# Mutations in an antibody Fv directed at an archaeal PIN-domain protein

The target was a putative nucleic acid-binding protein from Archaea that contains a PIN domain.

Target sequence: MIVIDASAIAKYVLKEEHWEQVRDYLTAEPRSLDLALAEVSNAIWKHQVIYRKISSSEAKVLFKVLQKLGADVLILESFVGYLSGATEIAVKLGLDVVFIE

Starting Fv, with VH and VL each numbered sequentially: VH: QVQLQQSGPELVKPGASVKMSCKASGYTYMFDIYGWVKQRTGQGLEWIGEIFPDVDEIYYNEKFKDKATLTADKSSNTAYMQLSSLTSEDSAVYFCARRWLFGPPNYDYWGQGTTVTVSS VL: DIELTQSPASLSASVGETVTITCRASGNIDDELAWYQQKQGKSPQLLVYKASNLADGVPSRFSGSGSGTQYSLKINSLQPEDFGSYYCQHSRFLPDATFGGGTKLEIK

Here is the predicted structure of the unmutated complex.
């Protein structure tokens, strides 16, 4: 059983240093929290809006890739049903309201 | 190792359509992207477009967007290209090629090509 | 829209010679340039990606270099199997692939 966190998933999706090691873990039915999808969504948003390292079109594709990983690759454990939805909204809006919504 | 097997040659009449296939086999990663490239006899390579089946994105060279239609069947690892309203200018070899989203943005595996001959 | 201009369009050289092929981009492409080899009647094969990285299985006599808008492919000590056409390509993470016009390498 392999457990991966948001920072590892972000390395893969954003092609950060050592992303190749994460690729190998993705073939072994990795487990993560559903909250990790929200945290990676926030990382993508930061790279687009704050760091300006990726375009809006590139960010759109990376959000689709993340959604596909969550649906078909990662075995996601529920953090809390309401928090995954609220975290997704907060990440897209760039707010410090993650714990409320 | 990835292998791309393209469908056989096509002899077609002007005004017709043709649909060709490109089947991927061997070791493949999730997030493969399939491109299509035209080459007329004695000429260079022209990029037609590419399809990203895992996220349902399709990108066309503007020159070809009214000529070519790209589709894919994810379950069979097969990409398709249909060419419509064929003219003699469409007689060429058509290559399919693969890149991986997180690898180099360049085609590291190529099919053998499908020859299309449009007879007048 | 990036345009690529390859030179020369054709080139004759003898086995054992060293040749250089160039590719000029119409704007800065930040080393996002690849080189392909196409032998007569065959599919293209990737030689170099990101300006200077050799693809797997490519002999070390091939090397890529350049930056900004000017890029080169060098072939040291030409072998008979190096005869063919060479294409540069610019492509990004999202697809907008552009090929150069090609360079035909003939053996004298």
């Amino acid at each position: 059983m392999i457990v991966i966190d948001a920072s590892a998933i972000a390395k893969y999706v954003l092609k950060e240093e050592h992303w190749e090691q994460v690729r190998d873990y993705l073939t072994a039915e990795p487990r993560s929290l559903d909250l990790a999808l929200a945290e990676v969504s926030n990382a993508i948003w930061k790279h687009q809006v704050i760091y300006r390292k990726i375009s809006s079109s590139e960010a759109k594709v990376l959000f689709k890739v993340l959604q596909k990983l969550g649906a078909d690759v990662l075995i996601l454990e529920s953090f809390v049903g309401y928090l995954s939805g609220a975290t997704e909204i907060a990440v897209k809006l760039g707010l410090d309201v993650v714990f409320i919504e | 190792q990835v292998q791309l097997q393209q469908s056989g040659p096509e002899l077609v009449k002007p005004g017709a359509s043709v649909k060709m296939s490109c089947k991927a086999s061997g070791y493949t990663y999730m997030f493969d992207i399939y491109g299509w490239v035209k080459q007329r006899t004695g000429q260079g390579l022209e990029w037609i477009g590419e399809i990203f089946p895992d996220v349902d994105e399709i990108y066309y060279n503007e020159k070809f967007k009214d000529k070519a239609t790209l589709t894919a069947d994810k379950s069979s690892n097969t990409a398709y290209m249909q060419l419509s309203s064929l003219t003699s200018e469409d007689s060429a070899v058509y290559f399919c090629a693969r890149r991986w989203l997180f690898g180099p943005p360049n085609y590291d595996y190529w099919g053998q090509g499908t020859t299309v001959t449009v007879s007048s | 829209d990036i345009e690529l201009t390859q030179s020369p369009a054709s080139l004759s050289a003898s086995v054992g010679e060293t040749v250089t092929i160039t590719c000029r981009a119409s704007g800065n492409i930040d080393d996002e340039l690849a080189w392909y080899q196409q032998k007569q009647g065959k599919s293209p094969q990737l030689l170099v990606y990101k300006a200077s990285n050799l693809a797997d299985g490519v002999p070390s006599r091939f090397s890529g270099s350049g930056s900004g808008t000017q890029y080169s492919l060098k072939i040291n000590s030409l072998q008979p199997e190096d005869f063919g056409s060479y294409y540069c390509q610019h492509s990004r993470f999202l697809p907008d692939a552009t090929f150069g016009g090609g360079t035909k390498l003939e053996i004298k």

All structures and effects were computed by modelling and comparing the complexes, and none was measured.

## Step 1: VH V55→I

Given VH V55→I, the model expected about the same binding, and the starting design remained the current lead. In CDR-H2, valine lay against K64 and V65 on a target helix. The larger isoleucine also reached target V61, without evident benefit.

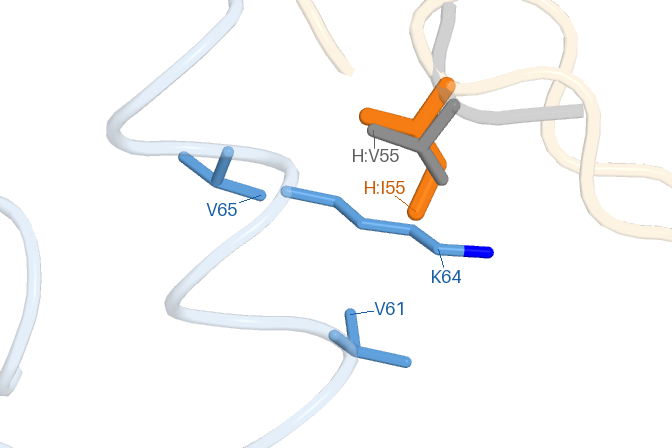
VH V55→I beside target V61, K64 and V65, with the old side chain gray, the new one orange and target residues blue. The close-ups each come from a single predicted structure, whose polar contacts are dashed; the text counts only contacts that most of the models share.

## Step 2: VH F31→I

Binding under VH F31→I was predicted to be impaired, and the mutation was dropped. The CDR-H1 phenylalanine had rested on target V65, K68 and L69. The isoleucine variant could not be placed reliably, so its contacts were unknown, though a shorter, branched side chain might cover this patch less well.

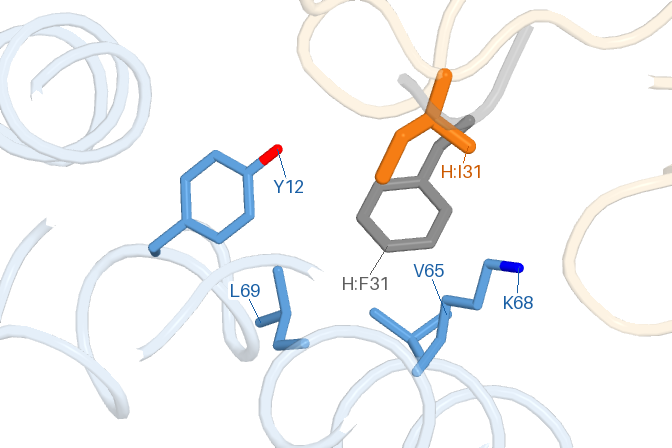
VH F31→I, laid onto the earlier design's pose, with target Y12, V65, K68 and L69.

## Step 3: VH F102→Y and VL F93→W

With VH F102→Y and VL F93→W, predicted affinity increased, and this variant became the current lead. In CDR-H3, VH F102 had contacted target Y12, V13, W19 and V65, with a backbone hydrogen bond to K15. Tyrosine packed against K15 in place of V65 and hydrogen-bonded to the V13 backbone, which phenylalanine's side chain cannot do. In CDR-L3, VL W93 kept target L62 and exchanged E58 for K15. Either mutation could have supplied the gain.

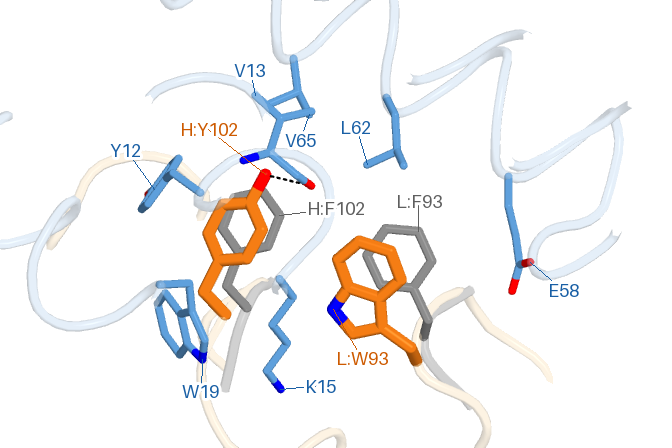
VH F102→Y and VL F93→W with target Y12, V13, K15, W19, E58, L62 and V65.

## Step 4: VH V55→I

On this new background, VH V55→I did essentially nothing to predicted binding and was not retained. Isoleucine again added target V61 to K64 and V65. VL L94 gained target S57, but VH F52 lost V61, suggesting that packing was merely redistributed.

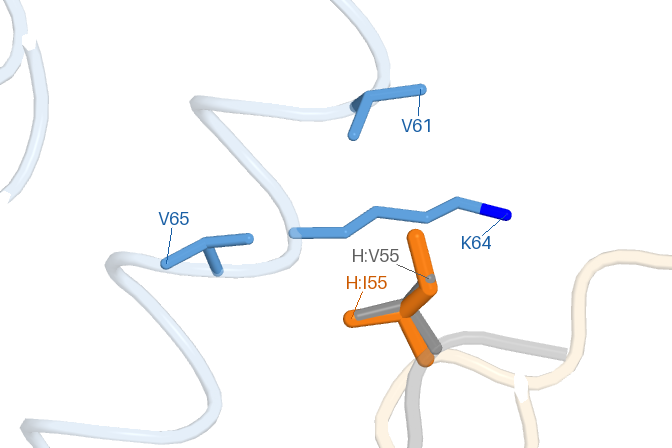
VH V55→I with target V61, K64 and V65.

## Step 5: VH F52→I and VL P95→F

Following VH F52→I and VL P95→F, the complex was predicted to be more stable, and both were carried forward. In CDR-H2, VH F52 had touched target V61 and V65, whereas isoleucine made no lasting contact. Conversely, VL F95 in CDR-L3 reached target S57 and E58, where proline had made no consistent contact. VH E57 also gained packing against target K64. The new ring may have outweighed the lost one, but neither mutation was tested alone.

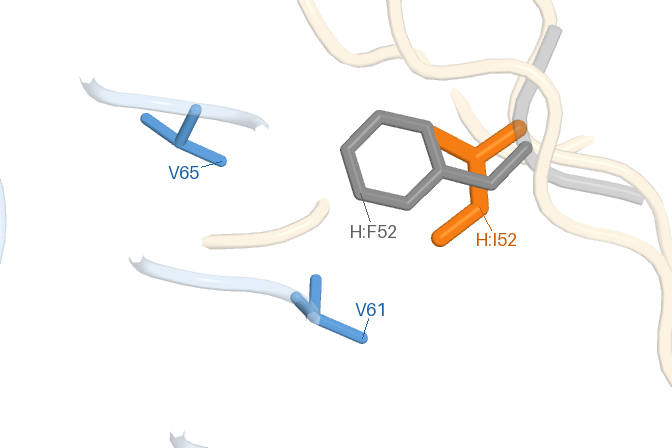
VH F52→I with target V61 and V65.

## Step 6: VL L94→R

Our model estimated that VL L94→R diminished binding, so leucine stayed. This CDR-L3 residue had sat against target V61, while arginine only grazed target E58. Trading a hydrophobic contact for a poorly paired charge probably cost more than was recovered as VH I52 met target V61 and VH E57 packed against target K60.

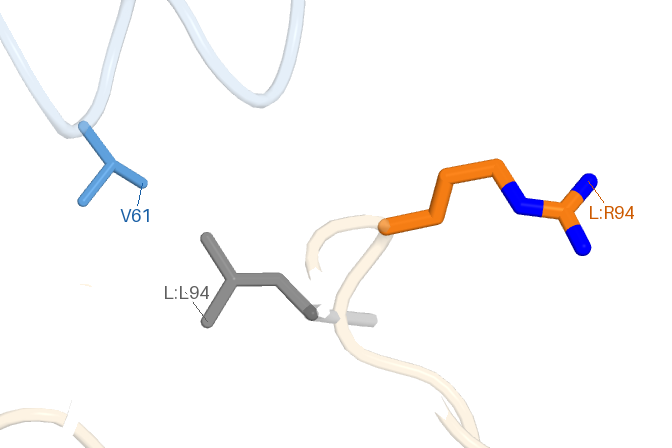
VL L94→R with target V61.

## Step 7: VH Y102→F and VH N106→Q

Given VH Y102→F and VH N106→Q, the model expected greatly diminished binding, and neither was kept. Without the hydroxyl, VH residue 102 lost its hydrogen bond to the target V13 backbone, and its packing shifted from K15 to V65. The salt bridge from VH D54 to target K68 also disappeared, although VH M30, W100 and G103 gained contacts. VH residue 106, also in CDR-H3, had no persistent target contact in either form, making the missing hydroxyl the likelier cause.

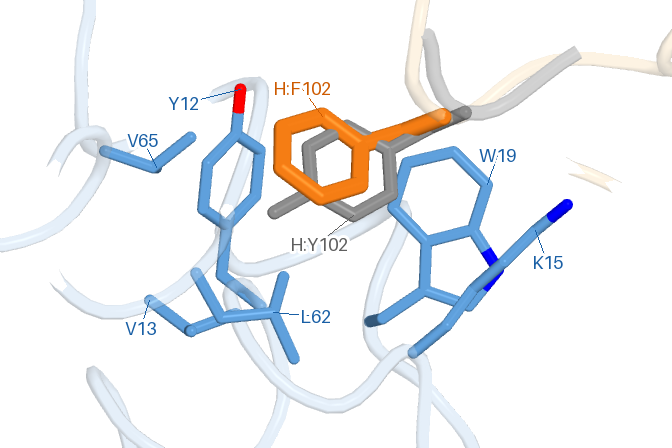
VH Y102→F with target Y12, V13, K15, W19, L62 and V65.

## Step 8: VH E57→I

Predicted binding under VH E57→I was roughly preserved, and the current lead stood. The CDR-H2 glutamate had formed salt bridges with target K60 and K64 and lain against V61 and K64. Isoleucine kept only the packing. These salt bridges may therefore have contributed little net energy, as is common when water competes for the charges.

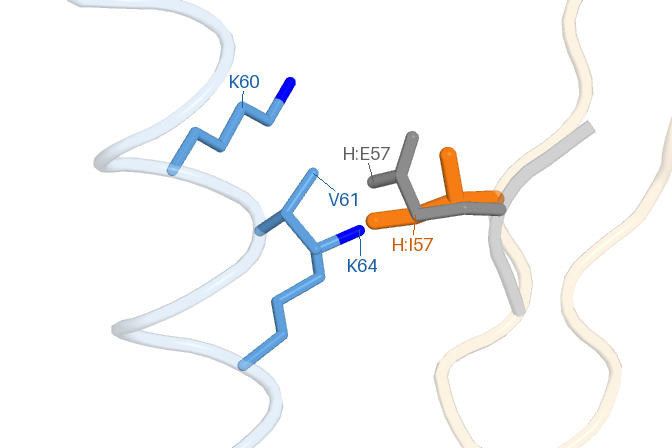
VH E57→I with target K60, V61 and K64.

## Step 9: VH F31→S

With VH F31→S, predicted affinity fell far below that of the current lead, and phenylalanine was retained. Its ring had spanned target V65, K68 and L69, whereas serine scarcely reached V65. Despite some new contacts elsewhere, VH M30 lost target V73 and VH D54 lost its salt bridge to target K68. Together with step 2, this suggested that the patch needed a broad hydrophobic side chain.

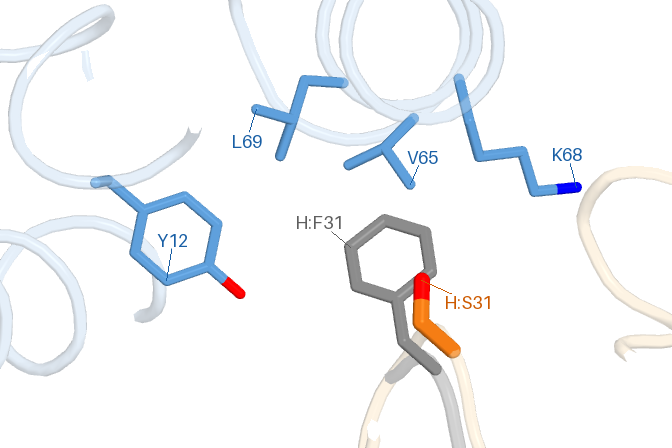
VH F31→S with target Y12, V65, K68 and L69.

## Step 10: VH Y102→F and VH Y107→F

The effect of VH Y102→F with VH Y107→F was to reduce predicted binding sharply, and both were discarded. VH F102 contacted target Y12, V13, W19 and V65 but lacked tyrosine's hydrogen bonds to V13 and K15. The salt bridge from VH D54 to target K68 was again lost. VH residue 107 in CDR-H3 made no stable target contact before or after, which again pointed to position 102.

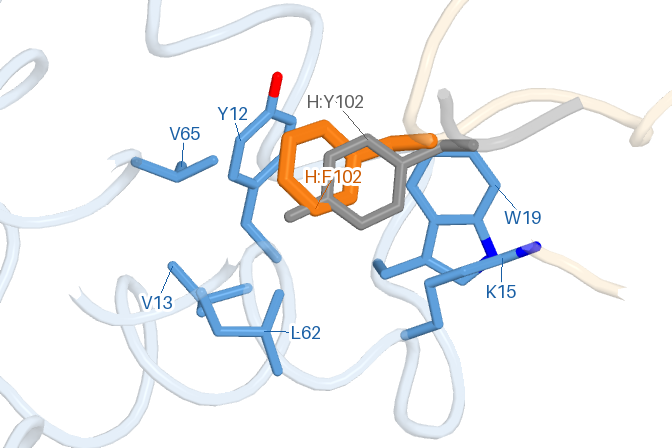
VH Y102→F with target Y12, V13, K15, W19, L62 and V65.

## Step 11: VH Y102→W

Following VH Y102→W, the modelled complex was less stable, and tyrosine stayed. Tryptophan kept tyrosine's packing partners and the backbone hydrogen bond to target K15, and it added contact with target L62 and a hydrogen bond to Y12. However, it lost the bond to the V13 backbone. A well-placed hydrogen bond apparently mattered more here than a larger ring.

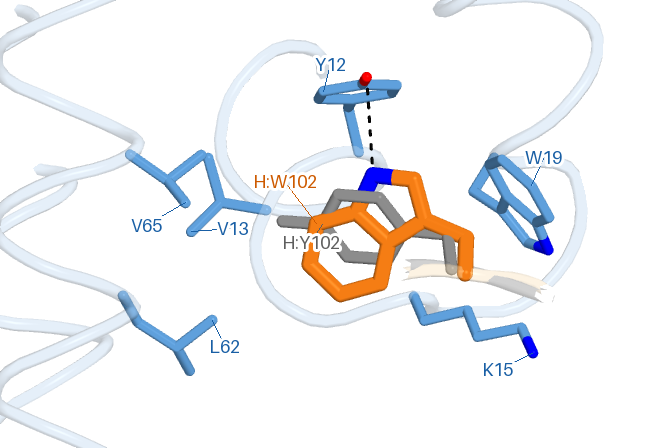
VH Y102→W with target Y12, V13, K15, W19, L62 and V65.

## Step 12: VH Y102→F and VL W93→F

Our model estimated that VH Y102→F with VL W93→F, a reversal of step 3, greatly diminished binding, and the current lead stood. VL residue 93 touched target E58 and L62 with either ring. VH F102 lost the hydrogen bonds to target V13 and K15, although the VH G103 backbone picked up K15, and VH D54 parted from target K68. Every variant carrying VH Y102→F had thus fared far worse, implicating the hydroxyl, though this mutation was never isolated.

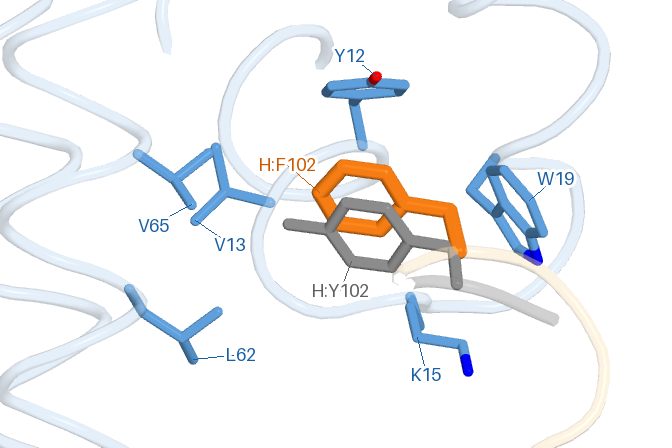
VH Y102→F with target Y12, V13, K15, W19, L62 and V65.

## Step 13: VH V55→I

Given VH V55→I, now alongside the step 5 mutations, the model expected improved binding, and the variant became the current lead. Isoleucine touched target K64 and V65 just as valine had, while target V61 gained VL W93 as a partner and lost VH E57. These contacts did not clearly explain the gain. The contrast with steps 1 and 4 might reflect the altered background, including nearby VH I52.

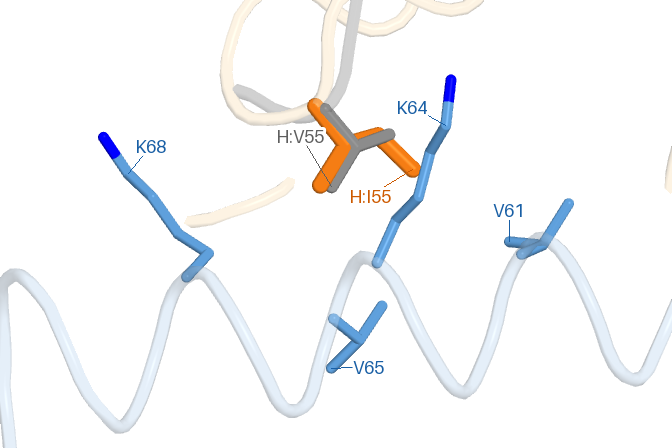
VH V55→I with target V61, K64, V65 and K68.

## Step 14: VH D56→S and VL L94→F

Binding under VH D56→S and VL L94→F was predicted to be impaired, and neither was adopted. In CDR-H2, serine lost aspartate's marginal contact with target K64. VL F94 extended from target V61 to E58 and L62, but neighbouring VL W93 gave up E58 and V61 while gaining K15. VH D54 also lost its salt bridge to target K68. The adjacent rings may have competed for space, although removing a negative charge near target lysines could also have contributed.

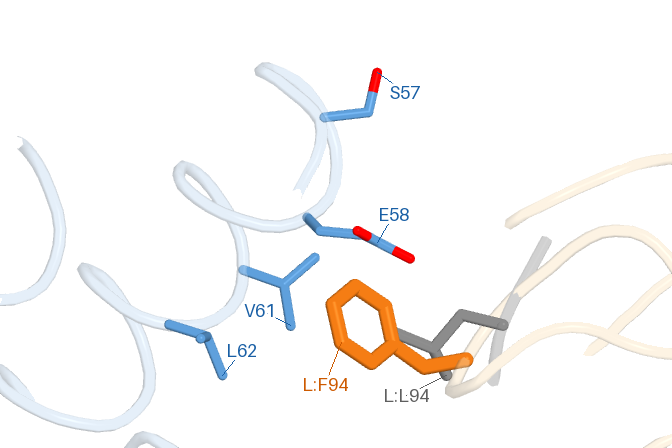
VL L94→F with target S57, E58, V61 and L62.

## Step 15: VH I58→V and VL D96→Y

With VH I58→V and VL D96→Y, predicted affinity about matched that of the current lead, which was kept. Neither position, in CDR-H2 and CDR-L3 respectively, consistently engaged the target before or after mutation, which probably explained the lack of effect.

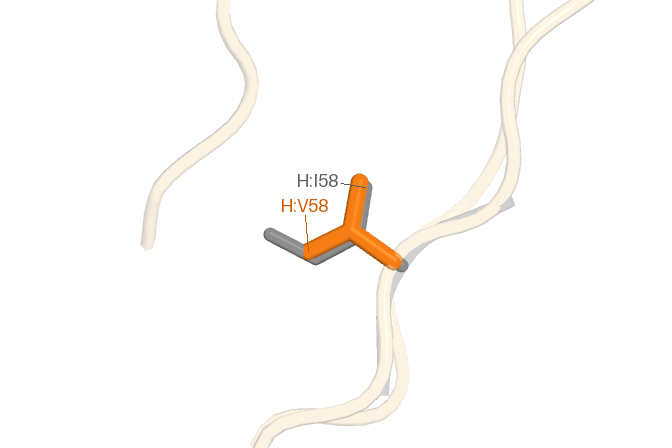
VH I58→V, with no target residue close enough to be drawn.

## The final design and what the predictions favored

The best design carried VH F52→I, V55→I and F102→Y with VL F93→W and P95→F. It was predicted to bind far better than the starting Fv, with a confidently modelled interface.

Final sequence: VH: QVQLQQSGPELVKPGASVKMSCKASGYTYMFDIYGWVKQRTGQGLEWIGEIIPDIDEIYYNEKFKDKATLTADKSSNTAYMQLSSLTSEDSAVYFCARRWLYGPPNYDYWGQGTTVTVSS VL: DIELTQSPASLSASVGETVTITCRASGNIDDELAWYQQKQGKSPQLLVYKASNLADGVPSRFSGSGSGTQYSLKINSLQPEDFGSYYCQHSRWLFDATFGGGTKLEIK

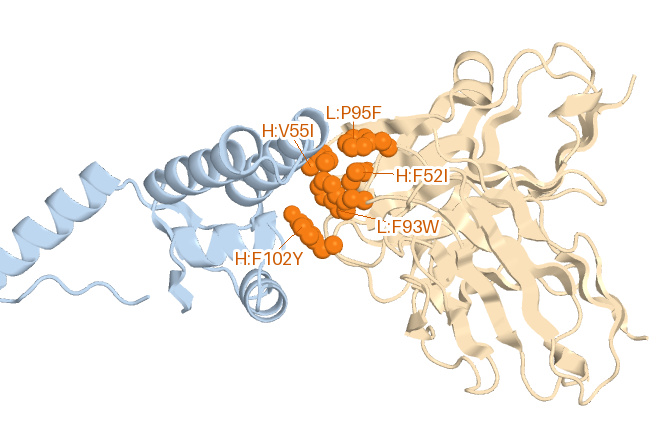
The final complex, with the target pale blue, the binder pale orange and side chains that differ from the start as orange spheres.

The predictions favored aromatic anchors at VH 102 and VH 31. Tyrosine suited VH 102, where it packed among target Y12, V13, K15 and W19 and hydrogen-bonded to the V13 backbone. Phenylalanine suited VH 31, covering target V65, K68 and L69. Along the helical surface from target S57 to V65, the preferred combination was hydrophobic: isoleucine at VH 55, and aromatic rings at VL 93 and 95 flanking a leucine, although those rings were introduced only in paired mutations.

An acidic residue at VH 54 appeared worth keeping, since several weaker variants lost its salt bridge to target K68, but it was never mutated directly. The charge at VH 57 seemed dispensable. The predictions argued against phenylalanine or tryptophan at VH 102, isoleucine or serine at VH 31, and arginine or, less certainly, phenylalanine at VL 94.